Mutational analysis of a minibinder against NinB

The target was the NinB protein from Bacteroidota, possibly a single domain of it. Its site was a mostly helical surface of aromatic, aliphatic and charged side chains, together with a short loop and a few strand residues.

Target sequence: MVYNPKKEVDVLRAIEKLKHFIAKGQSFELKRMATSKSPNQNKYFHLIVGWFAWEYGEDFQYVKQEMIKKLICPEVFRTERVNEKTGEIRDAWRSFANISKDETTYVIDKFRDYSAKHAGIYLPEPKDLVALQEIEIQLKNNEKYL

Starting minibinder, 82 residues: MVDFDWRNMDFEEFIPAFGRLMRENNDRQRAIIARLFEIALRNGGDTSDPEFQAAMRELRAAKAERAELKEILAAFVEAQMQ

The predicted pose of the binder on its target:
Amino acid sequence: MVYNPKKEVDVLRAIEKLKHFIAKGQSFELKRMATSKSPNQNKYFHLIVGWFAWEYGEDFQYVKQEMIKKLICPEVFRTERVNEKTGEIRDAWRSFANISKDETTYVIDKFRDYSAKHAGIYLPEPKDLVALQEIEIQLKNNEKYL
Amino acid sequence: MVDFDWRNMDFEEFIPAFGRLMRENNDRQRAIIARLFEIALRNGGDTSDPEFQAAMRELRAAKAERAELKEILAAFVEAQMQ
């Protein structure tokens, strides 16, 4: 079941459901629903990361995991993790699968800005379909030679 | 060996300096690779050619510098987490 807290009717429905479980002595779990990225946003992101990696002379995973998470967008990806055995809190890095659509848009904007300002690599906007198609063709051709 | 005084930088200082060094290294490696191909085209693919071997040593040095820059990024990130 998914409840939107911006809608009063959904808040009331969630409360009534909790009252029902409590009254019956039923076990339940509350989960925060994460907004997932759209399929088109994922494809676009992987394409521009692949193009940057090719132009920058790096592995795709290095650009994605080290540069984007840790240098370009630490404010999005840096988090804390609790060791379940000791209770210790340590710094950790969120997965790309666990960030929202709005966070992903922010990451893309920061990455494109970094690429232009500090790497000299043009990363096309999502709407520039001609440029994106050209990049995709180039990456496929170069994969053949790798 | 990279001459880069990163340990007292914040993100605003580190980002442009690191980006410049990584870009310069990438440009250097591309130039060396282009020269390797030019030599190979001229000598019929003879990799034992002294000129080819010298360019390969330059490329290895550039790649070692790149690896050092990547270690510097990891160290900078670790320092900022404290």

All structures and binding outcomes described here were predicted computationally, and none was measured. In the starting model, binder helix 1 lay against target Glu55, Tyr56, Leu71, Tyr114 and His118, while helix 2 ran from target Glu58 and Tyr62 to Arg78, Asp91 and Trp93. Each mutant was made from and compared with the baseline, the best design up to that point.

With N26E, the binder ranked far below the baseline in predicted binding. Binder Asn26 had hydrogen-bonded to the backbone of target Glu55 and rested against Tyr56, and the mutant could not be placed reliably. Glutamate lacks the amide's hydrogen-bond donor and would bring negative charge near target Glu55, either of which may have hurt.

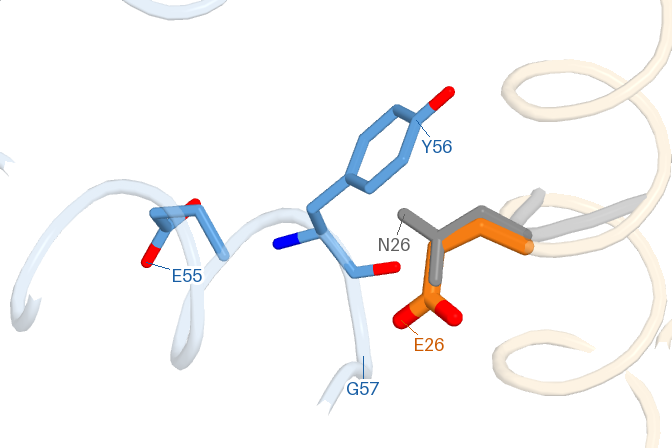
N26E is overlaid on the earlier pose, with the old side chain gray, the new one orange, and target Glu55, Tyr56 and Gly57 blue. These views use one predicted model apiece and draw its polar contacts as dashes; only those that persist from model to model count as bonds in the text.

Following P16D+R66A, the binder was predicted to bind far less tightly. Binder Pro16 had touched target His118, while Arg66 had formed a salt bridge with target Glu58 and a hydrogen bond to the Tyr56 backbone. No dependable pose emerged. Losing the arginine was a plausible cause, although the mutations were not separated.

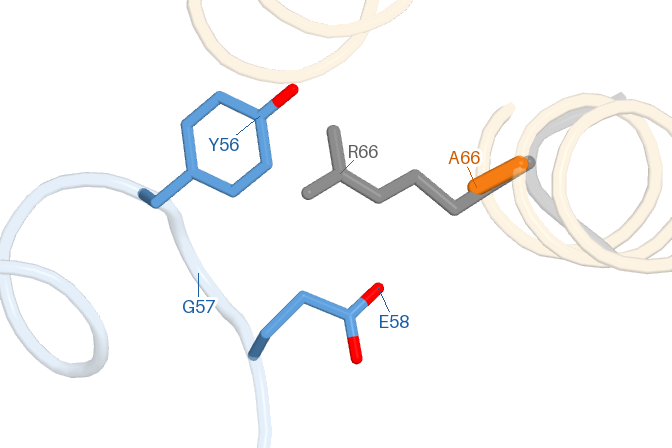
R66A is overlaid on the earlier pose beside target Tyr56, Gly57 and Glu58.

As a result of S48D, predicted affinity was neither clearly gained nor lost. Neither residue at this binder loop position made persistent contact with the target, and the starting design remained the baseline.

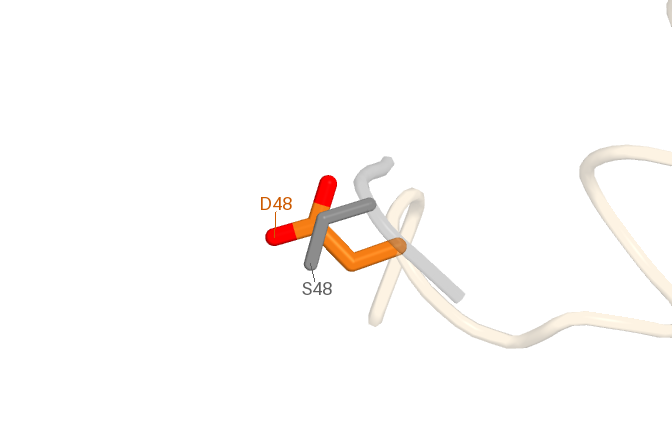
S48D is shown with no target residue near enough to draw.

For the R23T+R66D mutant, the modelled interface bound far worse. Binder Arg23 had leaned on target Ala119, and Arg66 had paired with target Glu58. The mutant's placement was uncertain, but aspartate at 66 could have turned an attraction into a repulsion. A contribution from R23T could not be excluded.

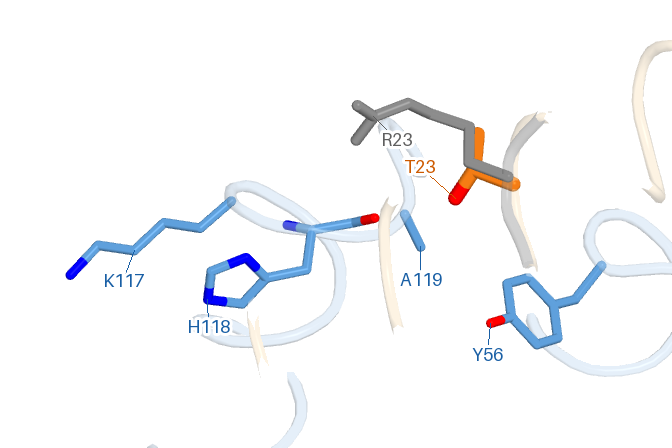
R23T is overlaid on the earlier pose near target Tyr56, Lys117, His118 and Ala119.

I15V+R20K seemed inconsequential for predicted binding. Binder Ile15 had contacted target Leu71, Tyr114 and His118, whereas the shorter valine reached only Tyr114. Lys20 gave up the arginine's glancing contact with target His118. These contacts appeared dispensable, and the pair was not retained.

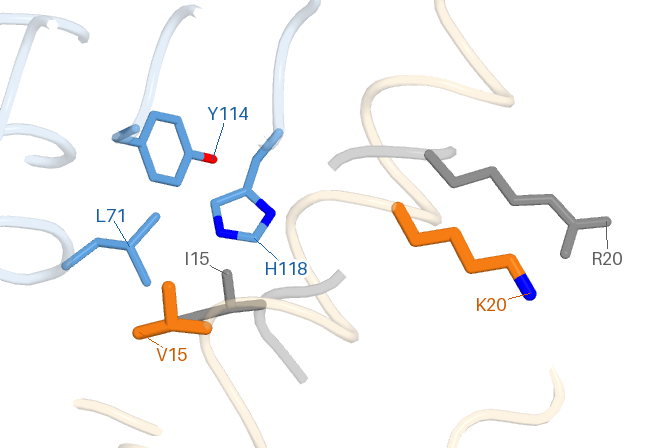
I15V+R20K is shown with target Leu71, Tyr114 and His118.

With I15V+G19H, the design likely ranked above the baseline in computed binding. Binder Gly19 had only grazed target Tyr56, Tyr114 and His118. Histidine packed against all three and hydrogen-bonded to both tyrosines, while Val15 touched target Tyr114 and His118. The pose shifted: binder Met22 reached target Glu58, and binder Arg30 and Arg66 gained hydrogen bonds to the backbones of target Trp54 and Gly57, respectively. Binder Phe11 lost its packing with target Pro74, as did Phe14 and Phe18 with target Leu71. A polar ring filling the space beside the tyrosines probably helped, though G19H was not tested alone. Both mutations entered the baseline.

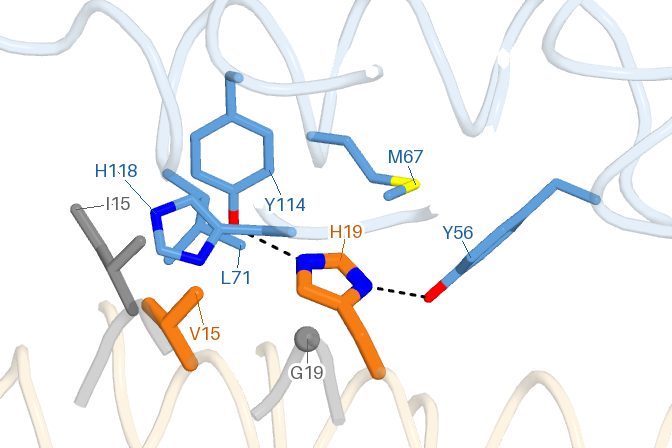
I15V+G19H is shown with target Tyr56, Met67, Leu71, Tyr114 and His118.

Following F11L, the binder was expected to bind more tightly. Both phenylalanine and leucine at this helix 1 position only brushed target Leu71, so the contacts did not explain the gain. The mutation was carried forward.

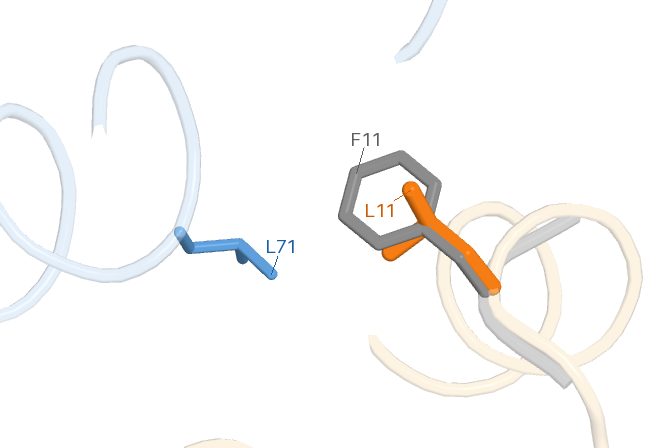
F11L is shown next to target Leu71.

As a result of H19F+M81R, much predicted affinity was lost. Binder Phe19 contacted target Met67, Leu71, His118 and Ala119 and bonded to Tyr56 through its backbone, but its ring could not reproduce the histidine's hydrogen bonds. Binder Met81 had packed against target Arg78, Asp91 and Trp93, with a backbone hydrogen bond to Arg78, and arginine kept only the Asp91 contact. Either loss could have mattered.

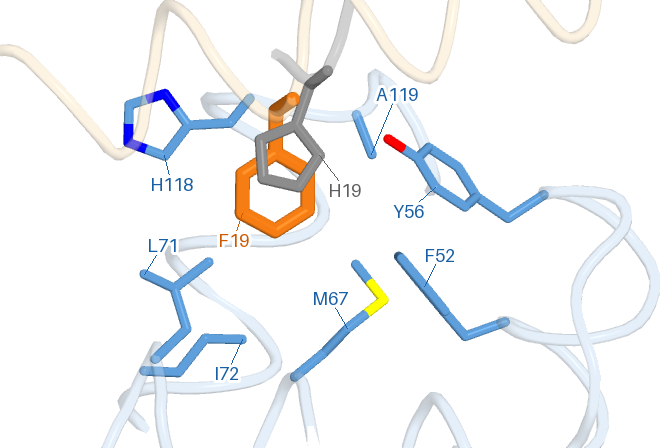
H19F is shown among target Phe52, Tyr56, Met67, Leu71, Ile72, His118 and Ala119.

For the L73F+Q80D mutant, computed binding was far worse. Binder Leu73 had sat against target Leu71, and Gln80 had been in marginal contact with target Arg78. The mutant gave no trustworthy pose, so crowding by the larger ring at 73 remained only a possibility.

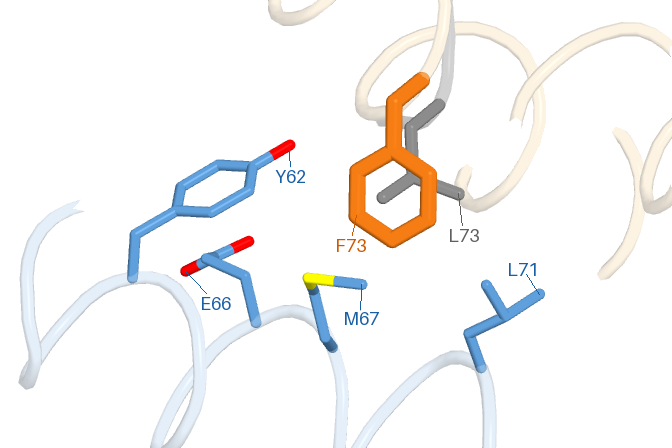
L73F is shown with target Tyr62, Glu66, Met67 and Leu71.

L11Y+A17V appeared favorable to predicted binding. Where binder Leu11 had scarcely reached target Leu71, tyrosine packed against it and hydrogen-bonded to its backbone. Binder position 17 made no lasting target contact before or after, which pointed to the tyrosine without isolating its effect. Both mutations joined the baseline.

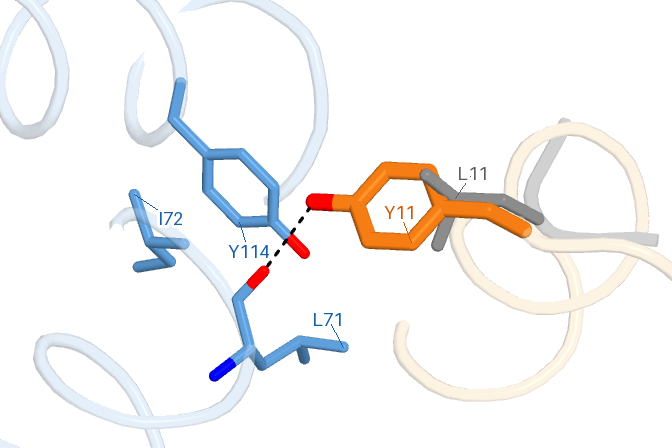
L11Y is shown with target Leu71, Ile72 and Tyr114.

With V15L+K70W, the binder was predicted to rank far below the baseline. Binder Val15 had touched target Tyr114 and His118, and binder Lys70 had lain against target Tyr62 while forming a salt bridge with Glu58. The mutant had no well-defined pose. Both mutations added bulk, and tryptophan also removed a charge that probably suited this acidic spot.

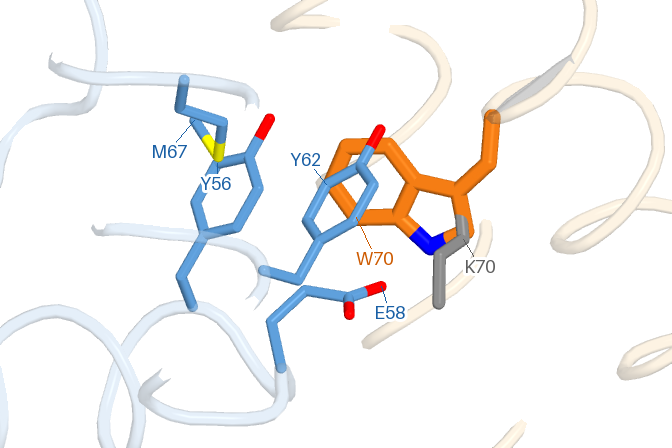
K70W is overlaid on the earlier pose near target Tyr56, Glu58, Tyr62 and Met67.

Following H19N+R66Y, modelled binding was far weaker, and the binder could not be positioned with confidence. Asparagine may have been too short to bridge target Tyr56 and Tyr114 as binder His19 had. Tyrosine lacked the charge of binder Arg66, which had paired with target Glu58 and bonded to the Tyr56 and Gly57 backbones.

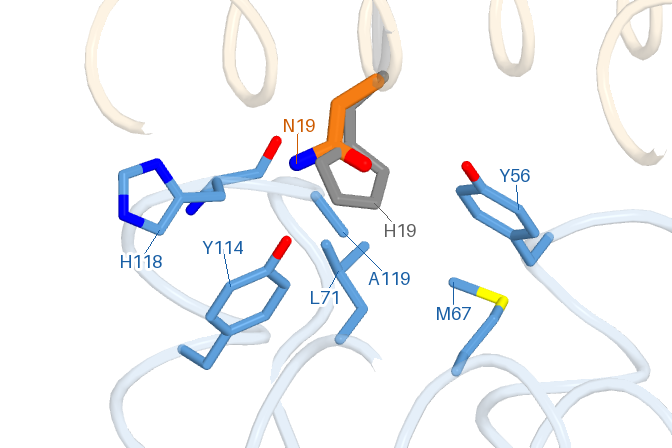
H19N is overlaid on the earlier pose among target Tyr56, Met67, Leu71, Tyr114, His118 and Ala119.

As a result of F18I+L73Y, computed affinity fell sharply. Binder position 18 stayed at the fringe of the interface. Binder Leu73 had contacted target Tyr62 and Leu71, whereas tyrosine met target Glu66, Met67 and Leu71 and bonded to the Glu66 backbone. The pose shifted, adding helix 1 contacts but parting binder Val77 from target Trp93 and binder Met81 from target Asp91. The larger ring may have displaced the end of helix 2.

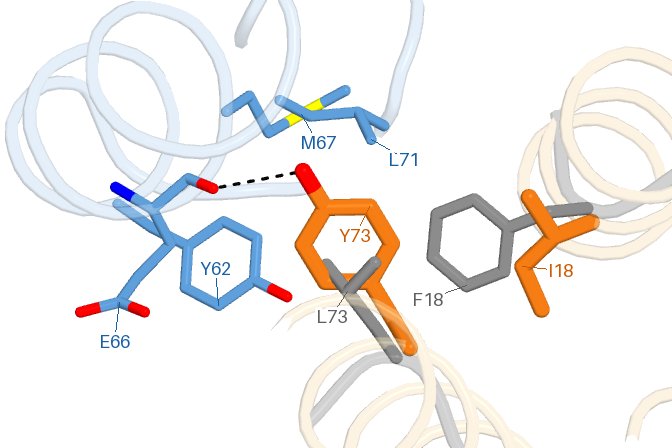
F18I+L73Y is shown with the old binder overlaid on the new pose, beside target Tyr62, Glu66, Met67 and Leu71.

For the Y11A+L73P mutant, the interface was predicted to bind far worse, and no reliable arrangement was found. Both original binder residues had engaged target Leu71. Alanine could not supply the tyrosine's hydrogen bond, and proline, which lacks a backbone amide hydrogen, may have distorted helix 2.

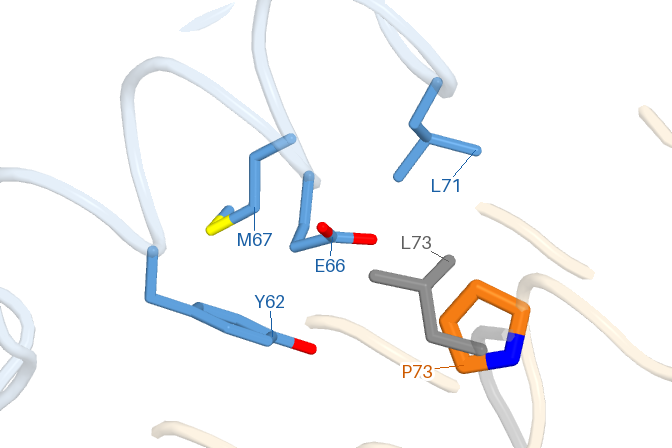
L73P is overlaid on the earlier pose near target Tyr62, Glu66, Met67 and Leu71.

K70M, placed in the baseline, seemed highly unfavorable to modelled binding and left the pose unresolved. Methionine is about as long and flexible as binder Lys70, which had contacted target Glu58 and Tyr62, but it is uncharged. This single mutation therefore suggested that the salt bridge to target Glu58 was important.

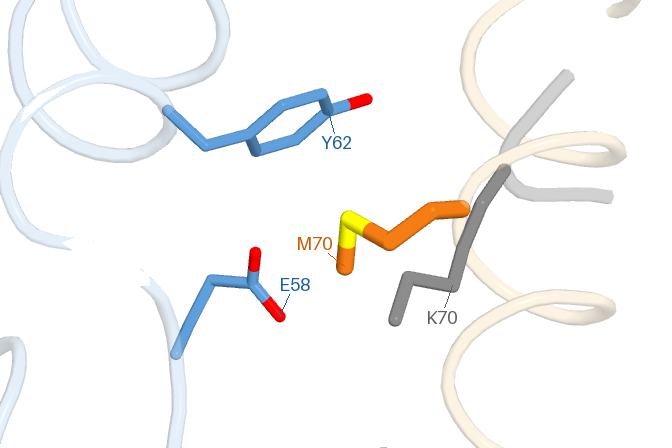
K70M is shown with target Glu58 and Tyr62.

With V15I+M22V, the binder ranked far below the baseline in the predictions. Binder Ile15 added contact with target Leu71, while Val22 kept target Tyr56 but lost Glu58. Binder Asn26 switched its hydrogen bond from the target Glu55 backbone to that of Tyr56, and binder Arg30 and Arg66 lost theirs to target Trp54 and Tyr56. Disturbing this network may have outweighed the added packing.

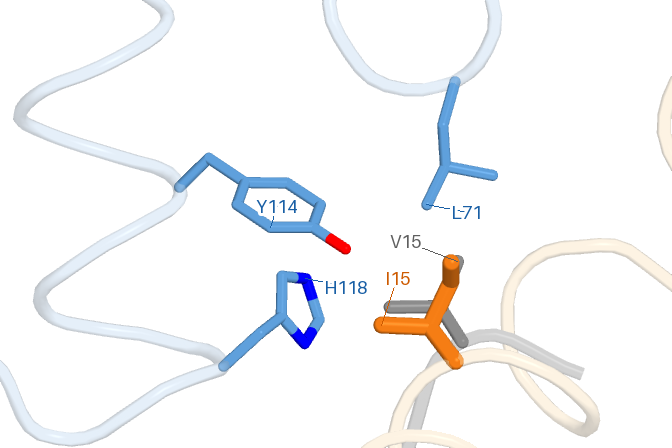
V15I is shown with target Leu71, Tyr114 and His118.

Following V15N+N26F, the binder was expected to bind less tightly. Binder Asn15 kept the valine's contacts and added a hydrogen bond to target Tyr114. Binder Phe26 lay against target Tyr56 and Gly57 but gave up the bond to the Glu55 backbone, and binder Arg30 lost its bond to target Trp54. As with N26E, the result was consistent with a preference for a donor at 26.

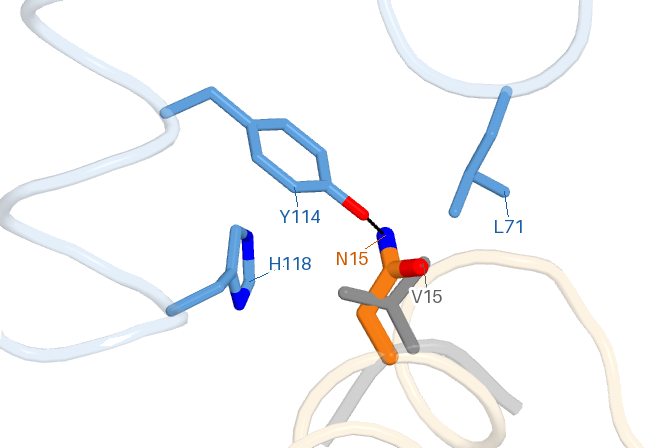
V15N is shown with target Leu71, Tyr114 and His118.

As a result of V15I+L73F, a large loss of affinity was predicted, with no credible pose. Both mutations enlarged binder residues already in contact, Val15 with target Tyr114 and His118, and Leu73 with target Tyr62 and Leu71. Every replacement of binder Leu73 had fared badly, suggesting a close fit, although each came with a second mutation.

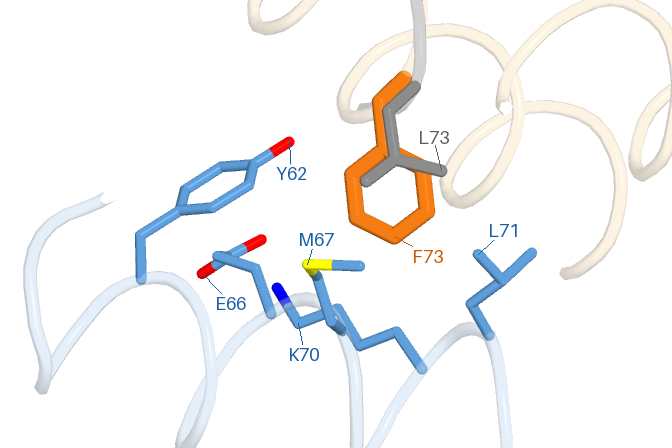
L73F is shown with target Tyr62, Glu66, Met67, Lys70 and Leu71.

For the K70L mutant, the computed interface bound far worse, and its geometry was uncertain. Leucine, like methionine and tryptophan, could not replace the salt bridge from binder Lys70 to target Glu58. A hydrophobic side chain near target Tyr62 was apparently not enough.

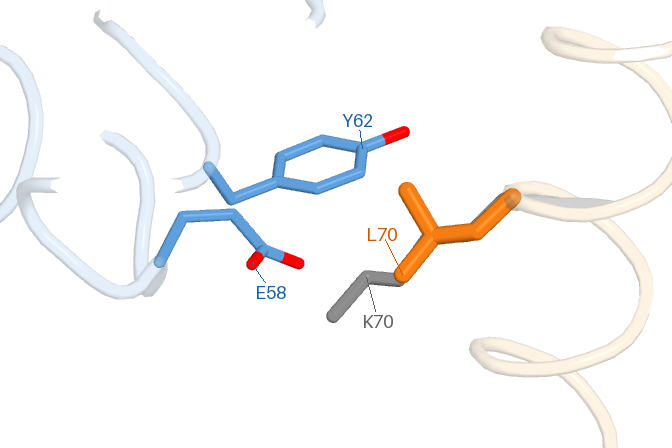
K70L is overlaid on the earlier pose beside target Glu58 and Tyr62.

The best design overall carried F11Y+I15V+A17V+G19H relative to the start. It was predicted to bind far better than the starting design, and its interface was modelled with confidence.

Final sequence: MVDFDWRNMDYEEFVPVFHRLMRENNDRQRAIIARLFEIALRNGGDTSDPEFQAAMRELRAAKAERAELKEILAAFVEAQMQ

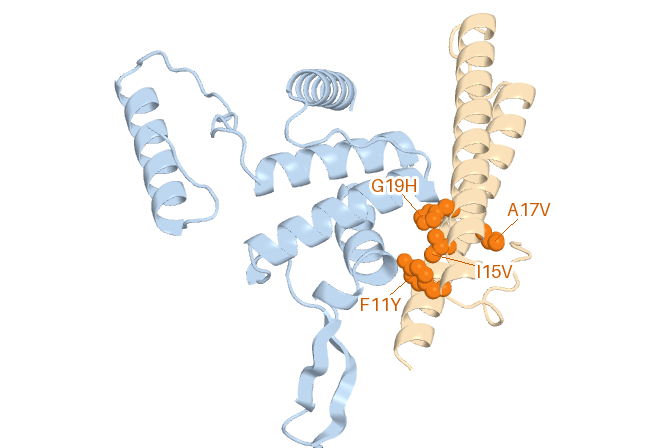
The final complex is shown with the target pale blue, the binder pale orange, and side chains that differ from the start as orange spheres.

Taken together, the predictions favored positive charge at binder positions 66 and 70, where arginine and lysine both paired with target Glu58. They also favored hydrogen-bond donors facing the target backbone from Trp54 to Gly57, supplied by binder Asn26, Arg30 and Arg66. On helix 1, the preferred design had histidine at 19 bridging target Tyr56 and Tyr114, a compact valine at 15, a long methionine at 22 reaching target Tyr56 and Glu58, and tyrosine at 11 bonding to the target Leu71 backbone. On helix 2, hydrophobic Leu73 covered target Tyr62 and Leu71, while Val77 and Met81 met target Trp93.

The predictions most directly disfavored a hydrophobic residue at binder position 70 and glutamate at 26, since these were tested alone. Paired mutations also argued against replacing binder Arg66 or His19, shortening Met22, putting a charge at 81, or placing an aromatic ring or proline at 73.